Variants of a minibinder against a family 25 glycosyltransferase

The target was a glycosyltransferase family 25 protein from Enterobacterales, modeled with this sequence: MKIFVINLARSTERRASIEHQLKQFNLDYEIFEAVDGAQLSYAEIMRDTKPLNYAISCGEIGCALSHIGIYKKIVAQNIPEALILEDDALITSQTADTLTWLSSLNISKPTVTLLTETTHYISKKLHVTNDDSHSVCSVLEAACSHGYVVNYEAAKQLIDFLYPVWMVADKWQALREYSVCDVVAVIPPVITKTQHADKSTIGNNDAPAKWMEQKKDFMWSEIKKHRPFKVKLKRFLWASFVYPFLKISK

The starting design was a 67-residue minibinder: MNEEEYKKLKTPEEQKKFFKKYKKELDKDPVLYMKIIASLRMKVKESKDPEGYRKLLEIVFGRYKSL

In silico complex, binder last:
Amino acid sequence: MKIFVINLARSTERRASIEHQLKQFNLDYEIFEAVDGAQLSYAEIMRDTKPLNYAISCGEIGCALSHIGIYKKIVAQNIPEALILEDDALITSQTADTLTWLSSLNISKPTVTLLTETTHYISKKLHVTNDDSHSVCSVLEAACSHGYVVNYEAAKQLIDFLYPVWMVADKWQALREYSVCDVVAVIPPVITKTQHADKSTIGNNDAPAKWMEQKKDFMWSEIKKHRPFKVKLKRFLWASFVYPFLKISK
Amino acid sequence: MNEEEYKKLKTPEEQKKFFKKYKKELDKDPVLYMKIIASLRMKVKESKDPEGYRKLLEIVFGRYKSL
Repeated sequence: MKIFVINLARSTERRASIEHQLKQFNLDYEIFEAVDGAQLSYAEIMRDTKPLNYAISCGEIGCALSHIGIYKKIVAQNIPEALILEDDALITSQTADTLTWLSSLNISKPTVTLLTETTHYISKKLHVTNDDSHSVCSVLEAACSHGYVVNYEAAKQLIDFLYPVWMVADKWQALREYSVCDVVAVIPPVITKTQHADKSTIGNNDAPAKWMEQKKDFMWSEIKKHRPFKVKLKRFLWASFVYPFLKISK
Repeated sequence: MNEEEYKKLKTPEEQKKFFKKYKKELDKDPVLYMKIIASLRMKVKESKDPEGYRKLLEIVFGRYKSL
């Protein structure tokens, strides 16, 4: 399976850490140079973001553009599926075994498969390893983008849906609600974050943190008002006739 | 003041006058700033003659250097 690692050129320690881990498990990889949101010009921001954009910080825009850049590469190079890692990911031998297993499933539908923890998932097992150690389940809610598999068909849909930027890179629930692709997860997760994951290479230089929350709340409210009727109807029918009957795990 | 009052202004010149008048209020209200930026960006996409809106958008964005 192809592996991309998102890394800012100046983040040499984080690059060394993820490269060491991948070499330890004999995993071939390609470094994708992350878009540095702090270096984006006015013209680039206006070209590459939508007027109603929830990813308002320079770091969020750079992160979203980095993931989209990989989706474009997947499509341009006809890559059947790829693992996308951020440079703060922590992998194990279980990660490597899981990639082999996921490749054997030959999933043809547009699918994102999370290898990181979720907030809520549907308990029904869609696939199970032969030893019952791991399963694939549908995701209801998750918040991290530091380790996931995307197939070719999903990459095509993600480019059309996410560019120009209007959502944060890890808005997985929106993909389900807008019928963009399937979002599933490996349970239990096989990728975690390093201890340095919360140290901010993600910029917060654009505005004070308290004002950022108010901006994001307003923008999300406007995005919800502009949802296509089909999406509003789907959300209503799902909440009324599907959600009450699901077995949900944390 | 709110985005709805700004949206009723039909021309770039009316909007420029509005921005000059309320400049100090915008410095204290990041949500109103964001509403104006989003509105200007929509007008640039939708207008038959977007150039006045583009110039104003660049001025307003340049003051705060953020979305």

The site joined two stretches of the target: a helix and loop running from Tyr42 to Ile56, and a helical face bearing Trp211, Gln214, Lys215, Phe218 and Met219. The binder met them mainly through its third and fourth helices. All structures and outcomes were computed rather than measured, so every effect on binding is a prediction. Each candidate carried swaps in the best binder so far, called the parent sequence, and was compared with it.

1. M34D+R54M replaced binder Met34, which packed from helix 3 against target Ile56, Lys215, Phe218 and Met219, and Arg54, which grazed target Tyr42 from helix 4. Computationally, this candidate bound far less favorably than the parent sequence. No reliable pose emerged, so its contacts were unknown, but burying a carboxylate among largely nonpolar side chains would probably be costly.

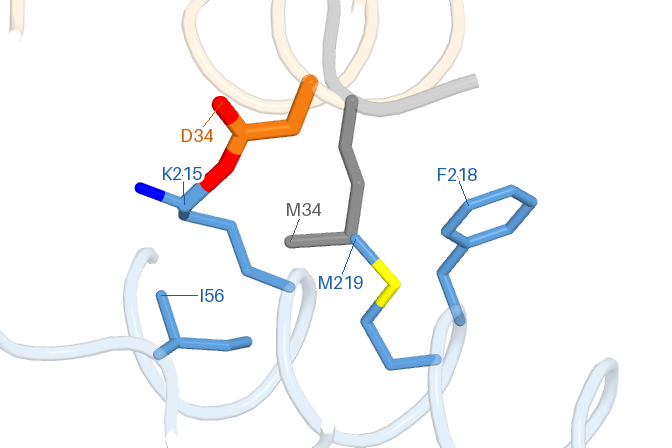
M34D is shown with the old side chain in gray, the new one in orange, and target Ile56, Lys215, Phe218 and Met219 in blue. In every panel, a dashed line is a polar contact in that particular model; the description keeps to bonds found in a majority of the models.

2. P30A+F61Q changed binder Pro30, which rested on target Trp211 from helix 3, and Phe61, which lay against target Tyr42 and Met46 from helix 4. Predicted affinity stood far below that of the parent sequence. The binder could not be placed with confidence. Losing the proline ring, putting a polar amide on a hydrophobic patch, or both may have been responsible.

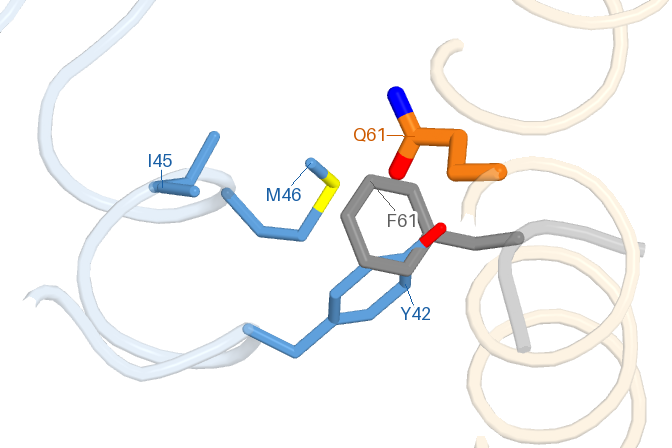
F61Q is shown beside target Tyr42, Ile45 and Met46.

3. P30Y+E58I altered the binder proline on target Trp211 along with Glu58 in helix 4, which packed against target Tyr42 and hydrogen-bonded to it through its own backbone. The pair was predicted to reduce affinity sharply relative to the parent sequence. The pose was uncertain, though tyrosine may have been too bulky for the space that proline occupied.

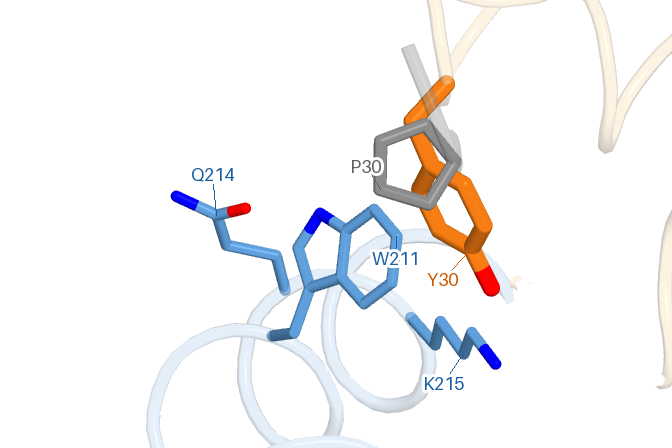
P30Y is shown with target Trp211, Gln214 and Lys215.

4. R41W+R54Y replaced binder Arg54, marginally in contact with target Tyr42, and Arg41 in helix 3. Arg41 hydrogen-bonded to the target backbone at Met46, Thr49 and Lys50 and to the Thr49 side chain, and lay against target Met46 and Pro51. The swaps were expected to weaken binding greatly. No dependable complex resulted, plausibly because tryptophan cannot reproduce arginine's spread of hydrogen-bond donors.

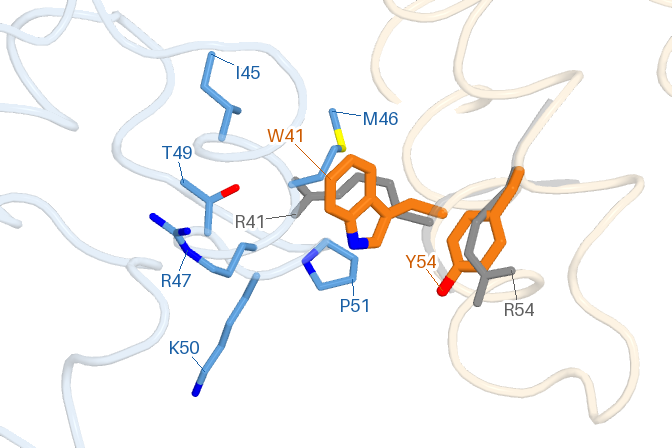
R41W+R54Y is overlaid on the parent pose near target Met46, Arg47, Thr49, Lys50 and Pro51.

5. M34L+F61L put leucine at both binder Met34, next to target Ile56, Lys215, Phe218 and Met219, and Phe61, next to target Tyr42 and Met46. In the computation, the candidate bound much less favorably than the parent sequence. Its contacts were unresolved. Both positions stayed nonpolar, suggesting that shape or reach also mattered at one or both.

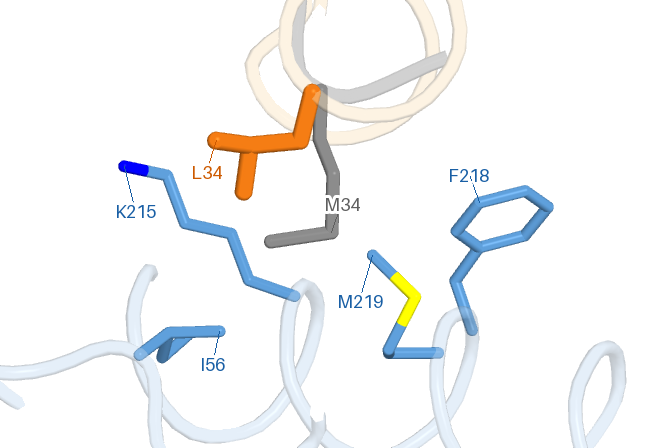
M34L is overlaid on the parent pose among target Ile56, Lys215, Phe218 and Met219.

6. V31I+R41Y enlarged binder Val31, which touched target Gln214 and Phe218 from helix 3, and replaced the arginine bonded to the target backbone. Modeled affinity fell far below that of the parent sequence. No pose was trustworthy. Loss of the arginine's hydrogen bonds was a likely cause, although crowding by isoleucine could not be excluded.

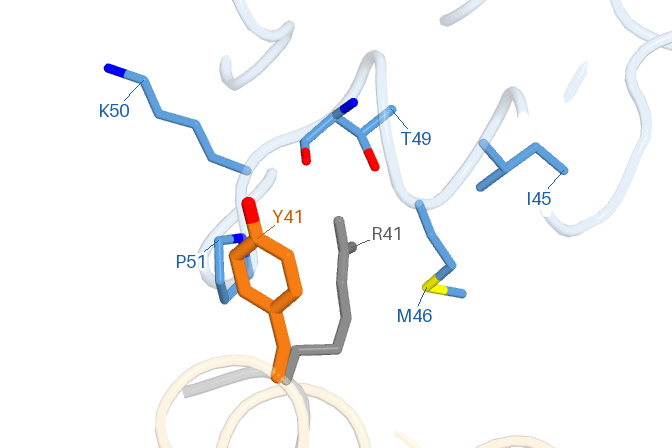
R41Y is superimposed on the parent pose beside target Met46, Thr49, Lys50 and Pro51.

7. M42N+F61L exchanged binder Met42, which met target Pro51 from helix 3, and Phe61, the partner of target Tyr42 and Met46. Compared with the parent sequence, it was predicted to reduce affinity severely. The binding geometry was unclear, but both swaps removed nonpolar surface that had probably helped cover the target.

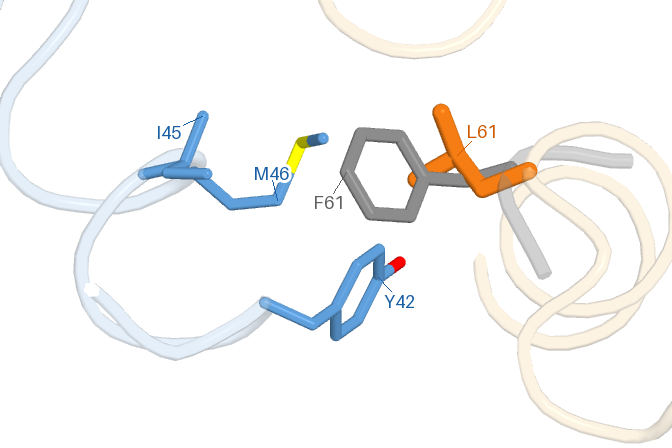
F61L is superimposed on the parent pose near target Tyr42, Ile45 and Met46.

8. R41T+K45R changed the binder's hydrogen-bonding Arg41 and, one helical turn along, Lys45, both of which leaned on target Pro51. The pair was expected to weaken binding substantially. The model gave no convincing placement. An arginine at position 45 apparently could not stand in for one at 41.

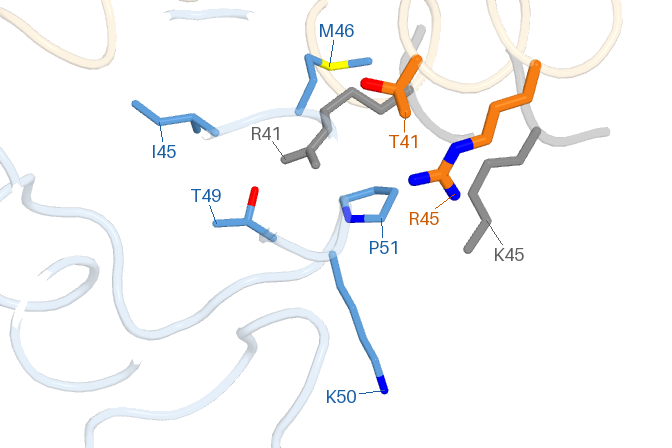
R41T+K45R is shown with target Met46, Thr49, Lys50 and Pro51.

9. P30I+E58W placed larger hydrophobic residues at binder Pro30 and Glu58, which contacted target Trp211 and Tyr42, respectively. Computationally, the candidate bound less favorably than the parent sequence, though the drop was smaller than for the earlier candidates. Its pose remained doubtful, and the added bulk may have fitted poorly against one or both target rings.

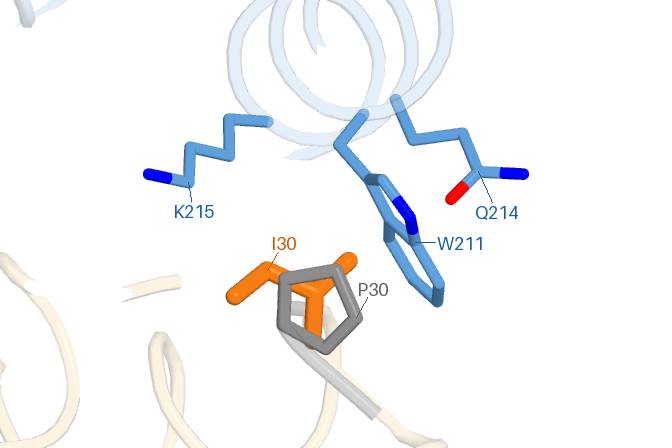
P30I is shown next to target Trp211, Gln214 and Lys215.

10. P30D+R41D introduced aspartate at binder Pro30, on target Trp211, and at Arg41, bonded to target Met46, Thr49 and Lys50. Predicted affinity lay far below that of the parent sequence. New contacts could not be assigned. A carboxylate cannot donate hydrogen bonds to backbone carbonyls and was probably also a poor partner for the tryptophan face.

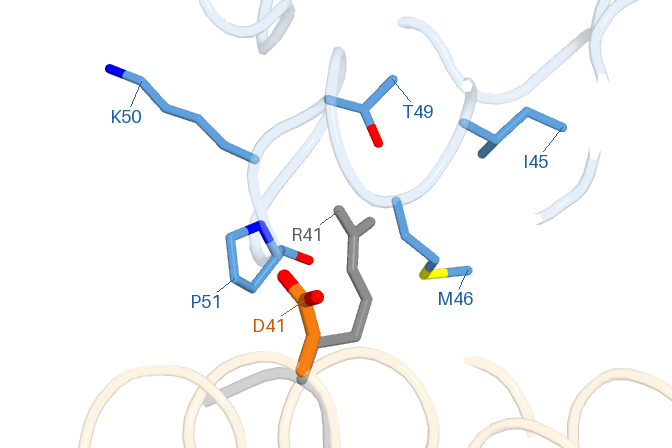
R41D is laid onto the parent pose by target Met46, Thr49, Lys50 and Pro51.

11. R41V+K45Y replaced the binder arginine that engaged the target backbone and the lysine that lay on target Pro51. It was predicted to reduce affinity greatly against the parent sequence. No reliable arrangement was found. Any packing that tyrosine offered seemingly failed to offset a short valine with no side-chain donors.

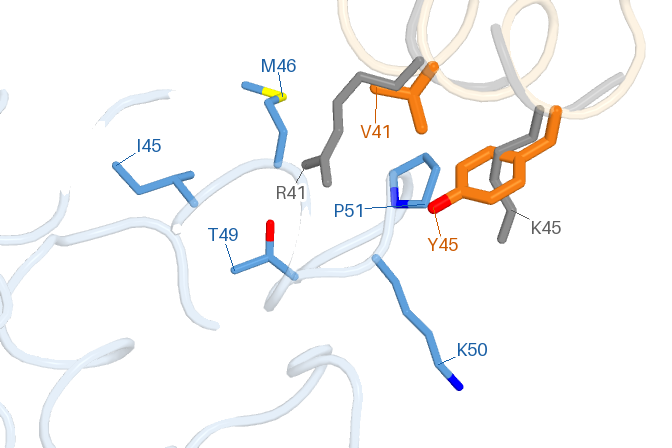
R41V+K45Y is laid onto the parent pose with target Met46, Thr49, Lys50 and Pro51.

12. M34Q+R41M swapped binder Met34, in the patch around target Phe218 and Met219, and Arg41, at the target loop bearing Thr49 and Lys50. This was expected to weaken binding by a wide margin. The pose was undetermined. Both replacements were long and flexible, pointing to mismatched polarity as a possible cause.

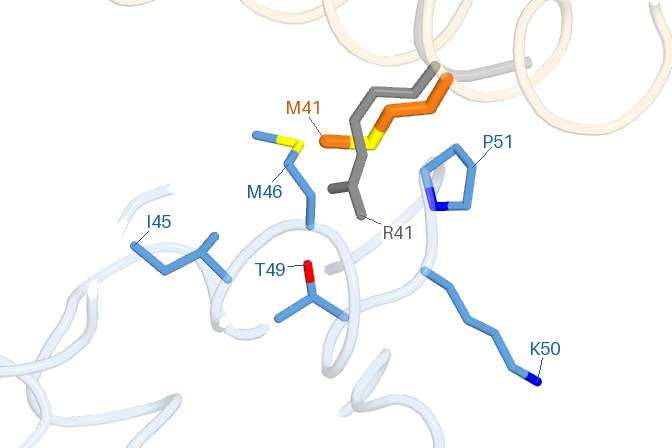
R41M is overlaid on the parent pose near target Met46, Thr49, Lys50 and Pro51.

13. M34F+F61V changed binder Met34, against target Ile56, Lys215, Phe218 and Met219, and Phe61, against target Tyr42 and Met46. Computationally, the candidate bound far more favorably than the parent sequence and became the new parent. Phe34 kept the methionine's partners, while Val61 retained only target Tyr42. Binder Val31 gained target Trp211 and binder Met42 gained target Leu52, whereas binder Glu58 and Leu67 stopped packing against target Tyr42 and Ile45, respectively. The rigid ring at 34 may have filled its patch well enough to outweigh those losses, but neither swap was tested alone.

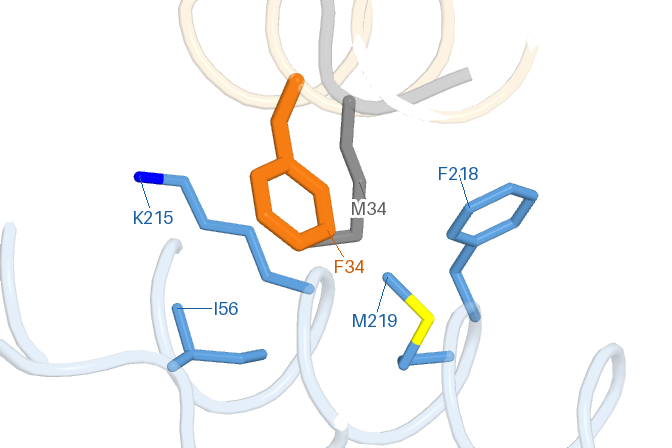
M34F is shown among target Ile56, Lys215, Phe218 and Met219.

14. F34M+Y64L removed the binder ring lying against target Ile56, Lys215, Phe218 and Met219, and replaced Tyr64 in helix 4, which brushed target Tyr42 and Lys215. Modeled affinity stood below that of the parent sequence. Met34 lost target Ile56 but kept the other partners, and Leu64 settled against target Tyr42. This was consistent with a better fit for phenylalanine at 34, although the swap at 64 may have contributed.

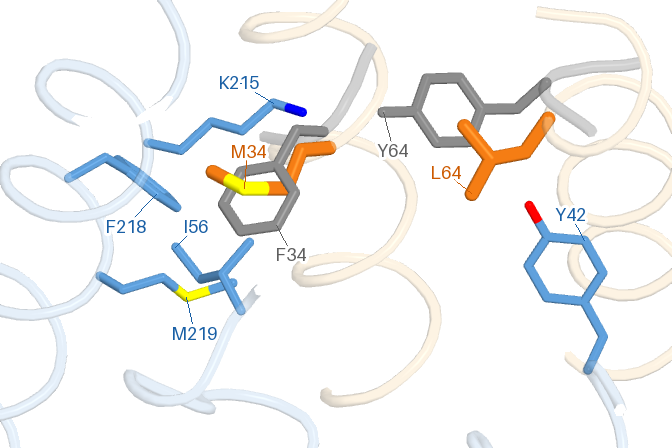
F34M+Y64L is shown with target Tyr42, Ile56, Lys215, Phe218 and Met219.

15. V31A+K35R altered binder Val31, now against target Trp211 and Gln214, and Lys35, which lay on target Phe218 from the same helix. Relative to the parent sequence, it was predicted to reduce affinity steeply. The complex could not be modeled confidently. Alanine may have left a gap, or arginine may have suited the target ring less well than lysine.

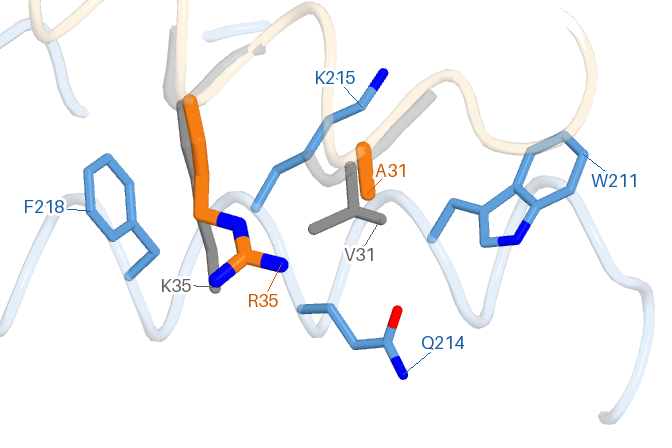
V31A+K35R is superimposed on the parent pose beside target Trp211, Gln214, Lys215 and Phe218.

16. A38V+K45T changed two lightly engaged residues of binder helix 3: Ala38, near target Pro51, Phe218 and Met219, and Lys45, which in this parent only skimmed target Pro51. The swaps were expected to leave binding about as it was, and were not carried forward. Val38 packed against target Phe218 and Met219, Thr45 stayed marginal, and binder Glu58 regained its packing with target Tyr42. The contacts did not explain why no gain followed.

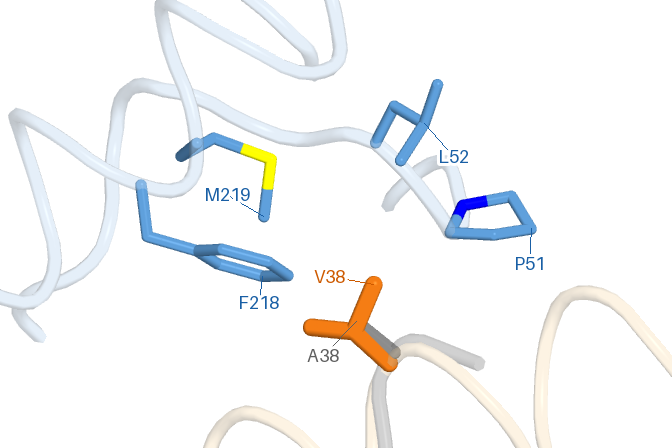
A38V is shown near target Pro51, Leu52, Phe218 and Met219.

17. E3F+V61F placed phenylalanine at binder Glu3 in helix 1, which had no consistent target contact, and at Val61, which touched target Tyr42. Computationally, the candidate bound far more favorably than the parent sequence and replaced it. Phe3 reached target Phe218, Phe61 spread across target Tyr42, Ile45 and Met46, and binder Glu58 gained packing and a backbone hydrogen bond with target Tyr42. Wider nonpolar coverage of both stretches of the site probably helped, though the share of each swap was unknown.

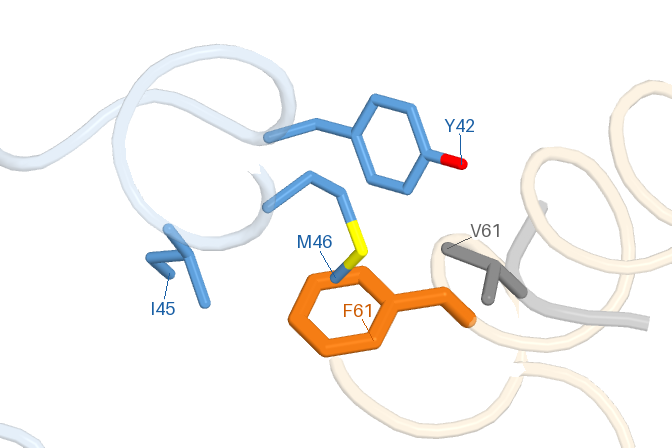
V61F is shown beside target Tyr42, Ile45 and Met46.

Candidate 17 was the best design overall and was predicted to bind far better than the start, with a confidently modeled interface. Because position 61 had returned to phenylalanine, it differed from the start only by E3F+M34F: MNFEEYKKLKTPEEQKKFFKKYKKELDKDPVLYFKIIASLRMKVKESKDPEGYRKLLEIVFGRYKSL

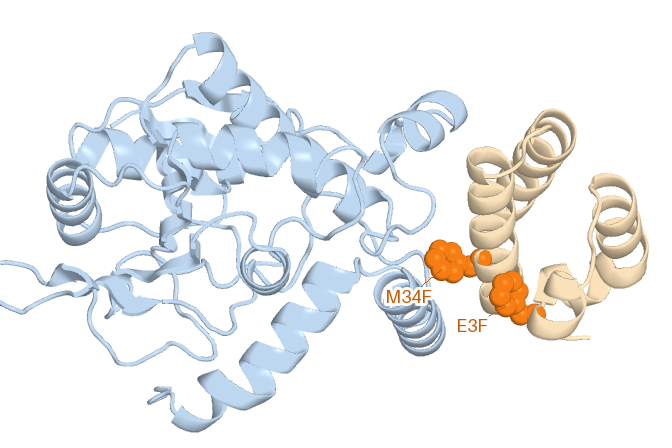
The final complex is shown with the target in pale blue, the binder in pale orange, and the side chains that differ from the start as orange spheres.

The predictions favored a binder that combined aromatic packing with a focused polar anchor. Phenylalanine was the preferred residue at binder position 34, facing target Ile56, Lys215, Phe218 and Met219. The best design also had it at 61, covering target Tyr42, Ile45 and Met46, and at 3, against target Phe218, although valine at 61 was tolerated alongside Phe34. The apparent anchor was binder Arg41, hydrogen-bonded to the target backbone at Met46, Thr49 and Lys50. Every candidate lacking it was predicted to bind far worse.

Around this core, the predictions favored keeping compact binder Pro30 and Val31 on target Trp211, Lys35 on target Phe218, and Met42 on target Pro51 and Leu52. Binder Lys45, Glu58 and Tyr64 completed the interface at target Pro51, Tyr42 and Lys215, respectively. The results argued against replacing binder Arg41 or Pro30, against polar residues or leucine at 34 and 61, and against assuming that extra contact, as at 38, must help. Since all swaps came in pairs, these preferences for individual positions remain inferences.